# A nanobody against a Streptomyces carrier domain

The target is a carrier domain-containing protein from Streptomyces, possibly just one domain of it. Its site is a mostly helical surface with an adjoining loop, where hydrophobic side chains lie among glutamates. Structure prediction supplies every pose and outcome here; nothing has been measured.

Target sequence: MNIREEVVTVLRGIGFRDDELTDGTVLAADLGIDSTELVEIVVALEQHFGIRVDMDEEGAFRTFGDLVACADRLMSVREG

Starting nanobody: EVQLVESGGGLVQAGGSLRLSCVASGIDLDSILSAWYRQPPGNERDWVATILYTLKRYADSVKGRFTVSRDNAKNTLYLQMNSLEPEDTATYYCWDFTNKIWGQGTLVTVSS

Modelled complex:
């Protein structure tokens, strides 16, 4: 499983282009994602990967790279 | 097995309306990201609309004319298409992002 590609798949389904999604892409400023939308996107990632994200423990998701890193870590913990 | 079945397509005059349905089996739509895509004749599939819980997003070409919705009791995704134009002619597909499956498609033809 390629975690980054799976996160891209979810965001592409919401209408974002692959070329806008880099590790440094700022979710709010570059993609216009507000806090309510971010929560729903995180829930979509939870369903996609079969993980549970504690947004209080994970801290702020500022960039696309933050989402990928979170998913990668939680998939490792669930597996191992 | 997971399966998505689209229906509701047909021939309609420009300015008309259609409602497409996508019935899911083997999965529960209320817990997944779902979308409509369309493939105009001789072209690639283009994104149309996405629904995620309360989030709804639309391609610019359909904003204000198309509405995506979901009926969890019927496990069905809908696309309400109003003010149809000949450029909306395409095969419409539903897509499940979790299981990465497509439906078989339903053809919409808009005549001028």
């Amino acid at each position: 499983m390629n975690i980054r590609e799976e996160v891209v798949t979810v965001l592409r389904g919401i209408g974002f282009r692959d070329d806008e999604l880099t590790d440094g892409t700022v979710l709010a400023a570059d993609l216009g994602i507000d806090s309510t939308e971010l929560v729903e996107i995180v829930v979509a990632l939870e369903q996609h990967f079969g993980i549970r994200v504690d947004m209080d423990e994970e801290g702020a998701f500022r960039t696309f790279g933050d989402l990928v890193a979170c998913a990668d870590r939680l998939m490792s913990v669930r597996e191992g | 097995e997971v399966q998505l079945v689209e229906s509701g397509g047909g021939l309609v005059q420009a300015g008309g309306s259609l409602r497409l349905s996508c019935v899911a089996s083997g999965i529960d739509l209320d817990s997944i990201l779902s979308a409509w895509y369309r493939q105009p004749p001789g072209n690639e599939r283009d994104w149309v609309a996405t629904i995620l819980y309360t989030l709804k997003r639309y391609a610019d070409s359909v904003k204000g004319r198309f509405t995506v919705s979901r009926d969890n009791a019927k496990n069905t995704l809908y696309l309400q298409m109003n003010s149809l134009e000949p450029e909306d002619t395409a095969t419409y597909y539903c897509w499940d992002f979790t299981n990465k499956i497509w439906g078989q498609g339903t053809l919409v033809t808009v005549s001028s």

Numbering runs sequentially along each chain, without an antibody scheme. Each variant is made from the best design so far and compared with it, and edits carry forward only when it scores higher.

## CDR1 and CDR2

The binder's A35, in CDR1, only grazes the target's G13. What does A35N do?

Prediction: it makes no real difference. The asparagine hydrogen-bonds to the G13 backbone, but packing on target V10 and A44 is lost elsewhere, perhaps offsetting the gain.

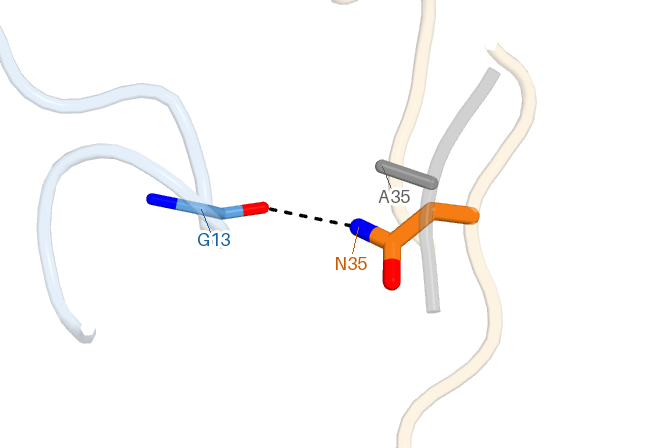
A35N beside target G13, with the old side chain gray, the new one orange and target residues blue. These views use one predicted model apiece and draw its polar contacts as dashes; the discussion ignores those that don't recur across predictions.

In CDR2, the binder's L52 rests against target E40 and A44. How does L52E fare?

Prediction: it is expected to hurt, and no reliable pose emerges. In this arrangement, trading hydrophobic contact for a charge beside E40 may be too costly.

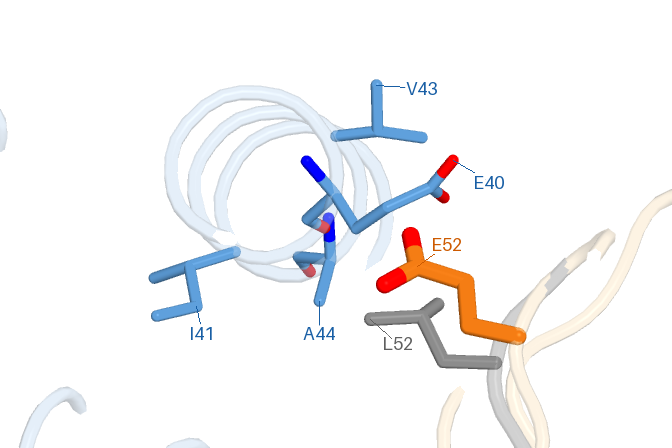
L52E with target E40, I41, V43 and A44.

Back in CDR1, S31 hardly reaches target Q47. What about S31K?

Prediction: the variant scores level. Residue 31 gains a hydrogen bond to Q47, but through its backbone, so the lysine itself probably adds little.

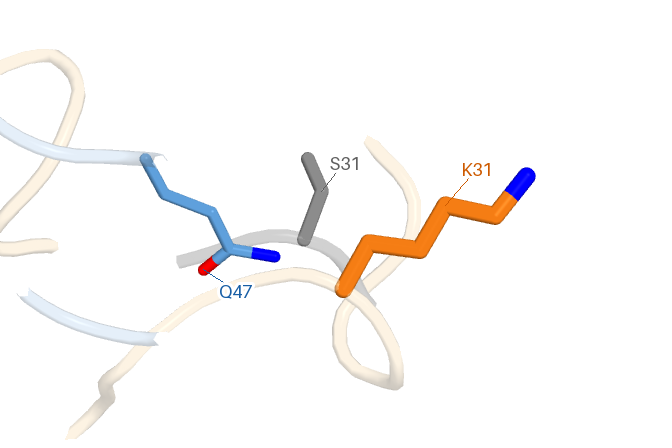
S31K near target Q47.

## CDR3

The binder's F97 lies against target T9 and G13, while its K100 forms a salt bridge with target E6. What happens with F97N and K100D together?

Prediction: the pair scores far above the starting design, and both edits are kept. N97 hydrogen-bonds to the target's A44 backbone and to H48. D100 also touches H48, though it sits near the like charge of E6, and CDR1 gains contacts with A44 and Q47. New polar anchoring at this helix end plausibly outweighs the lost salt bridge, but neither edit can claim sole credit.

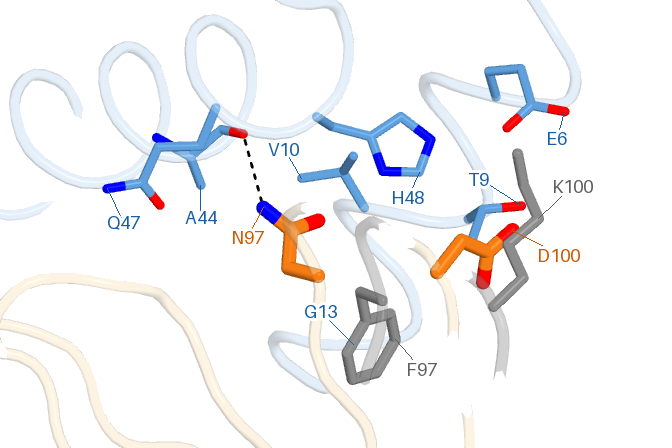
F97N and K100D with target E6, T9, G13, A44 and H48.

## Around target E40 and Q47

The binder's Y53 now leans on target E40. What does Y53L change?

Prediction: it is expected to help, and it carries forward. L53 still touches E40 and adds a backbone hydrogen bond to it, while binder I32 reaches target V43. The smaller side chain may let CDR2 settle closer.

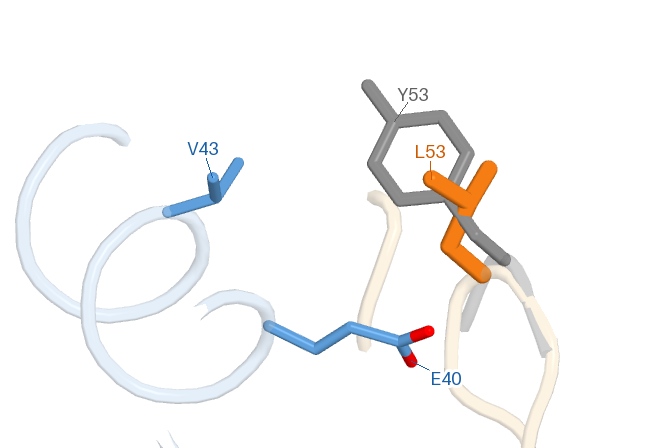
Y53L with target E40 and V43.

Binder L33 sits against target I14 and A44, and L53 holds E40. How do L33I and L53I fare together?

Prediction: this variant falls far below the best design so far. Both isoleucines keep those contacts, and I53 adds V43, yet binder T98 and D100 lose their packing on target Q47 and H48. Branching near the backbone may shift the fit, though we cannot say which edit is responsible.

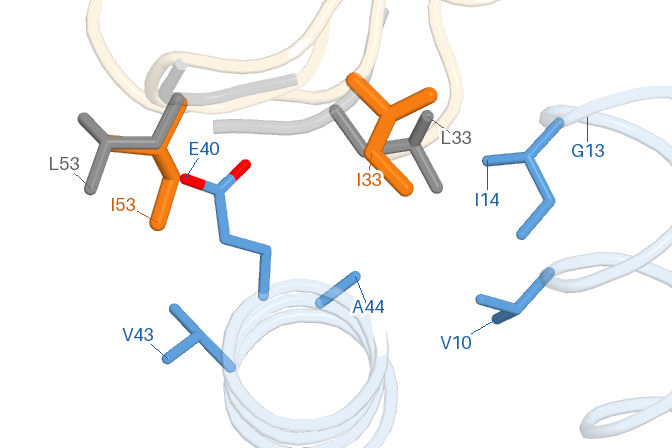
L33I and L53I with target I14, E40, V43 and A44.

Take L53 again, with its packing and backbone bond to target E40. What about L53D alone?

Prediction: the edit is expected to hurt. D53 makes no lasting contact, and binder I32 loses its contacts with V43 and Q47. Repulsion from E40 is a likely cause.

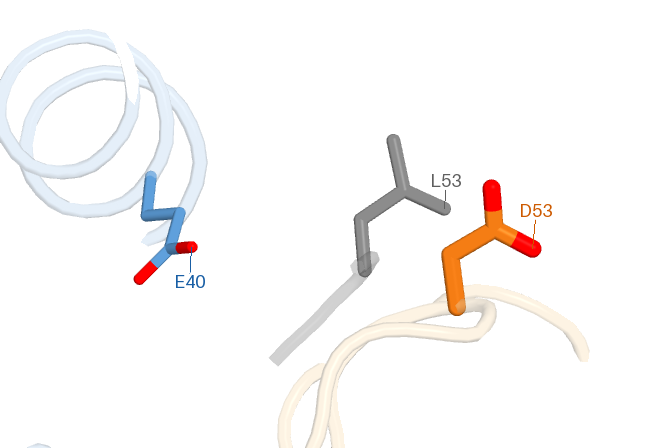
L53D beside target E40.

Binder S31 again only brushes target Q47. What follows from S31Y?

Prediction: the score hardly moves, and serine stays. Like lysine, tyrosine bonds to Q47 through its backbone, while other contacts come and go. Side-chain identity seems to matter little here.

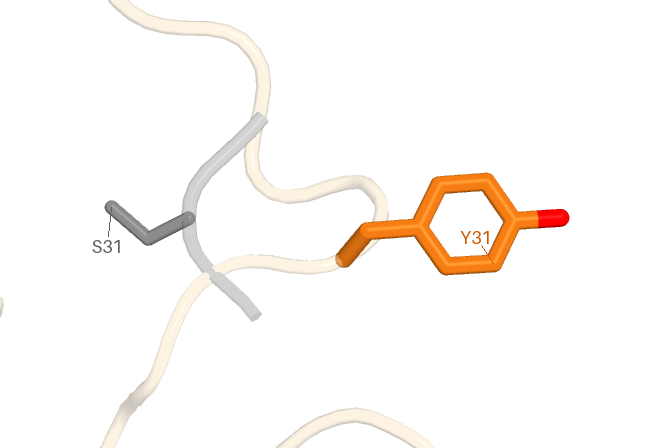
S31Y, with the old binder laid onto the new pose and no target residue close enough to draw.

## The G13 backbone and the neighboring helix

Binder T50 hydrogen-bonds to the target's G13 backbone and nestles against G13 and I14, while N97 bonds to A44 and H48. What do T50L and N97L do together?

Prediction: a large drop is expected, and the model finds no convincing pose. Leucine side chains cannot form hydrogen bonds, so both anchors are probably compromised, in unknown proportion.

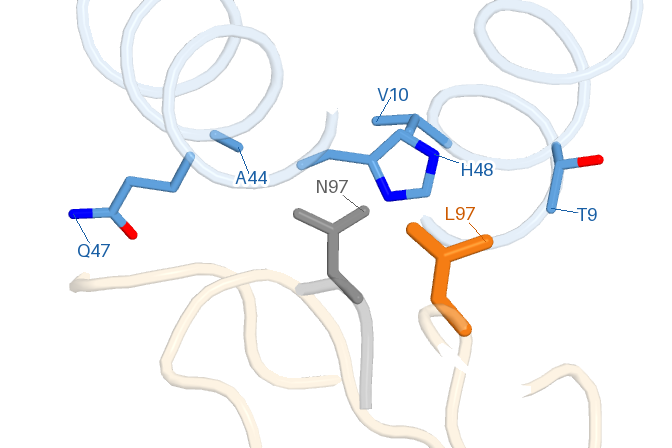
N97L with target T9, V10, A44, Q47 and H48.

Binder L52 now touches only target E40. How does L52E fare in this setting?

Prediction: it scores above the best design so far and is kept. E52 lies against E40 despite their like charges, binder L55 gains a backbone bond to E40, and binder W47 packs on G13. These contacts do not clearly explain the gain. L52 had already lost A44 when CDR3 changed, so replacing it may now cost less than before.

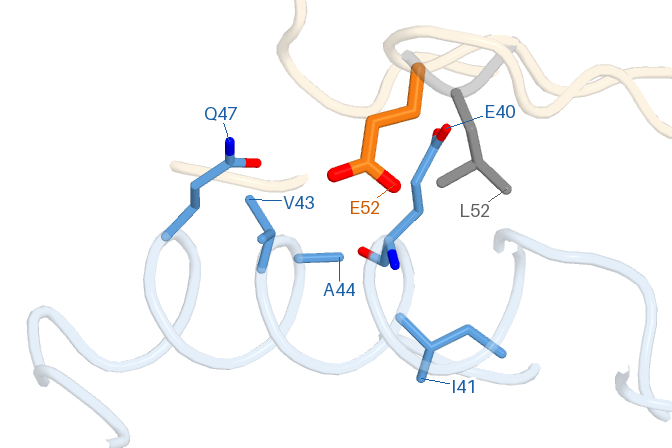
L52E with target E40, I41, V43, A44 and Q47.

T50 still bonds to the target's G13 backbone and touches I14. What happens with T50N?

Prediction: it is expected to hurt badly, leaving no trustworthy pose. Asparagine can donate a hydrogen bond, but its size and shape probably do not suit this close approach.

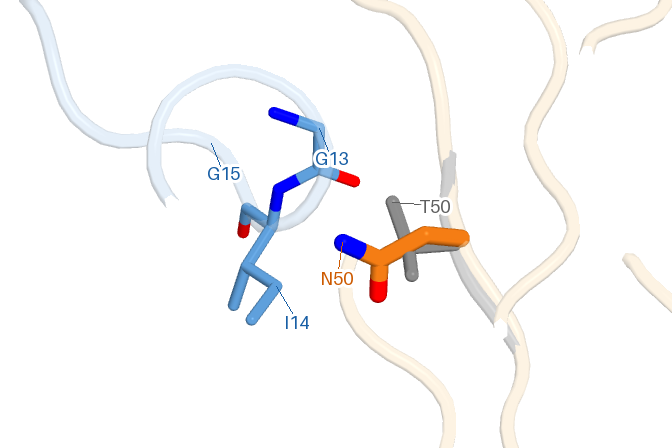
T50N laid onto the earlier design's pose, with target G13, I14 and G15.

Binder E52 rests on target E40, and L55 covers E37 and E40, bonding to the latter through its backbone. What about E52L with L55M?

Prediction: the pair scores below the best design so far. L52 still touches E40, but M55 keeps only E37, and binder W47 loses its bond to G13. Leucine at 52 has already scored below glutamate in this setting, so methionine need not be the cause.

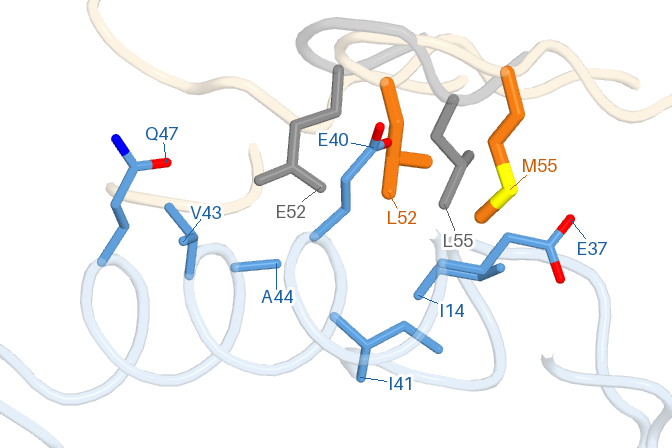
E52L and L55M with target I14, E37, E40 and A44.

N97 bonds to target A44 and H48. What does N97F, restoring the starting residue, do?

Prediction: the variant lands far below, without a dependable pose. With D100 in place, this isolates the value of N97, probably because a phenyl ring cannot replace its side-chain hydrogen bonds. Whether D100 itself helps remains open.

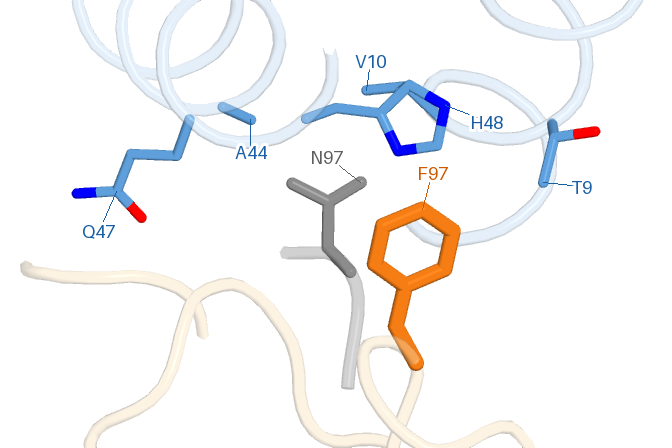
N97F with target T9, V10, A44, Q47 and H48.

T50 holds target G13 and I14, and L55 spans E37 and E40. How do T50A and L55S fare?

Prediction: together they are expected to hurt greatly. A50 scarcely reaches G13. S55 hydrogen-bonds to E40, but the leucine's packing disappears, as do the backbone bonds from binder L53 and T54 to E40. CDR2 seems to loosen, and either edit could be responsible.

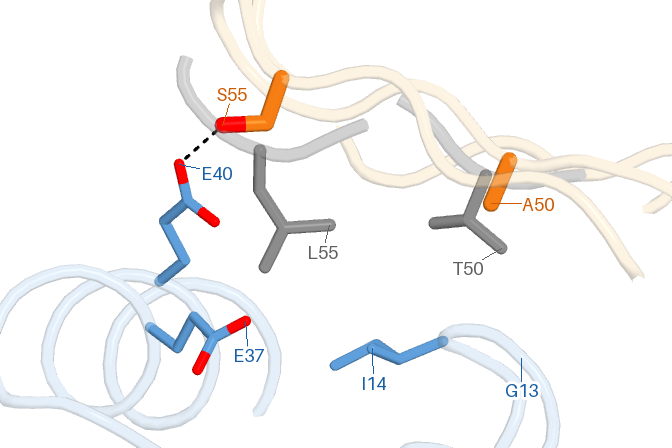
T50A and L55S with target G13, I14, E37 and E40.

Consider T50 once more, against target G13 and I14. What about T50S, which keeps the hydroxyl and drops the methyl?

Prediction: serine scores below threonine. It only skims G13 and I14, and the hydrogen bond is gone. Threonine's methyl probably both packs and holds the hydroxyl in position.

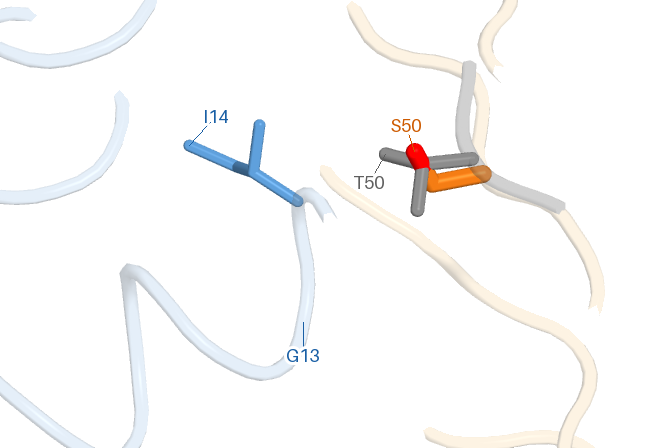
T50S with target G13 and I14.

Binder L33 touches target I14 and A44, and its backbone bonds to Q47. What does L33Y do?

Prediction: it is expected to hurt severely, and no credible pose is found. The ring is probably too bulky for the space between I14 and A44.

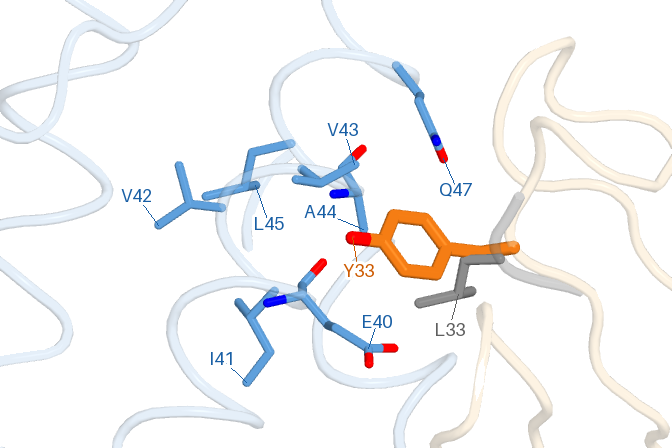
L33Y laid onto the earlier design's pose, with target E40, I41, V43, A44 and Q47.

## What this target wants

The best design overall carries L52E, Y53L, F97N and K100D. It scores far above the start, with a confidently predicted interface.

Final nanobody: EVQLVESGGGLVQAGGSLRLSCVASGIDLDSILSAWYRQPPGNERDWVATIELTLKRYADSVKGRFTVSRDNAKNTLYLQMNSLEPEDTATYYCWDNTNDIWGQGTLVTVSS

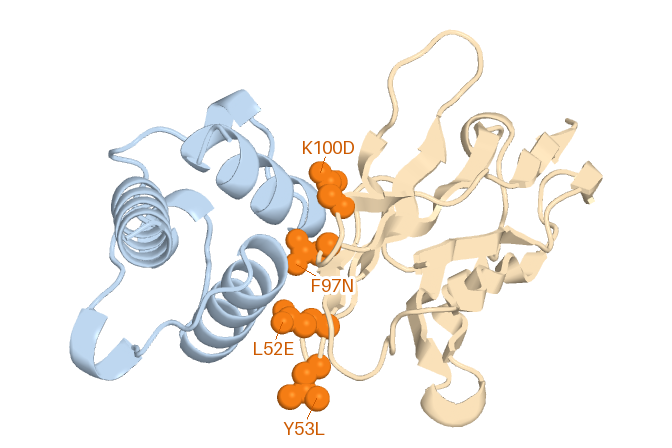
The final complex, with the target pale blue, the binder pale orange and side chains that differ from the start as orange spheres.

The predictions favor hydrogen bonds to the target's G13 backbone, supplied by binder T50 and the framework residues Y37 and W47. Position 50 appears to need threonine's compact pairing of hydroxyl and methyl. At target A44 and H48, they favor the polar N97 over a hydrophobic residue.

Between these anchors, the models prefer leucine at binder 33, against target I14 and A44. Binder residues 53 to 55 hold target E40 through backbone bonds, with leucine favored over tyrosine or aspartate at 53, and binder R57 forms a salt bridge with target E37. Position 31 tolerates very different side chains.

The predictions argue against an aromatic ring at 33, an acid at 53, and replacing T50 or N97. They also warn against judging by charge alone: glutamate at 52 is expected to hurt in the starting design but to help once CDR3 and position 53 have changed.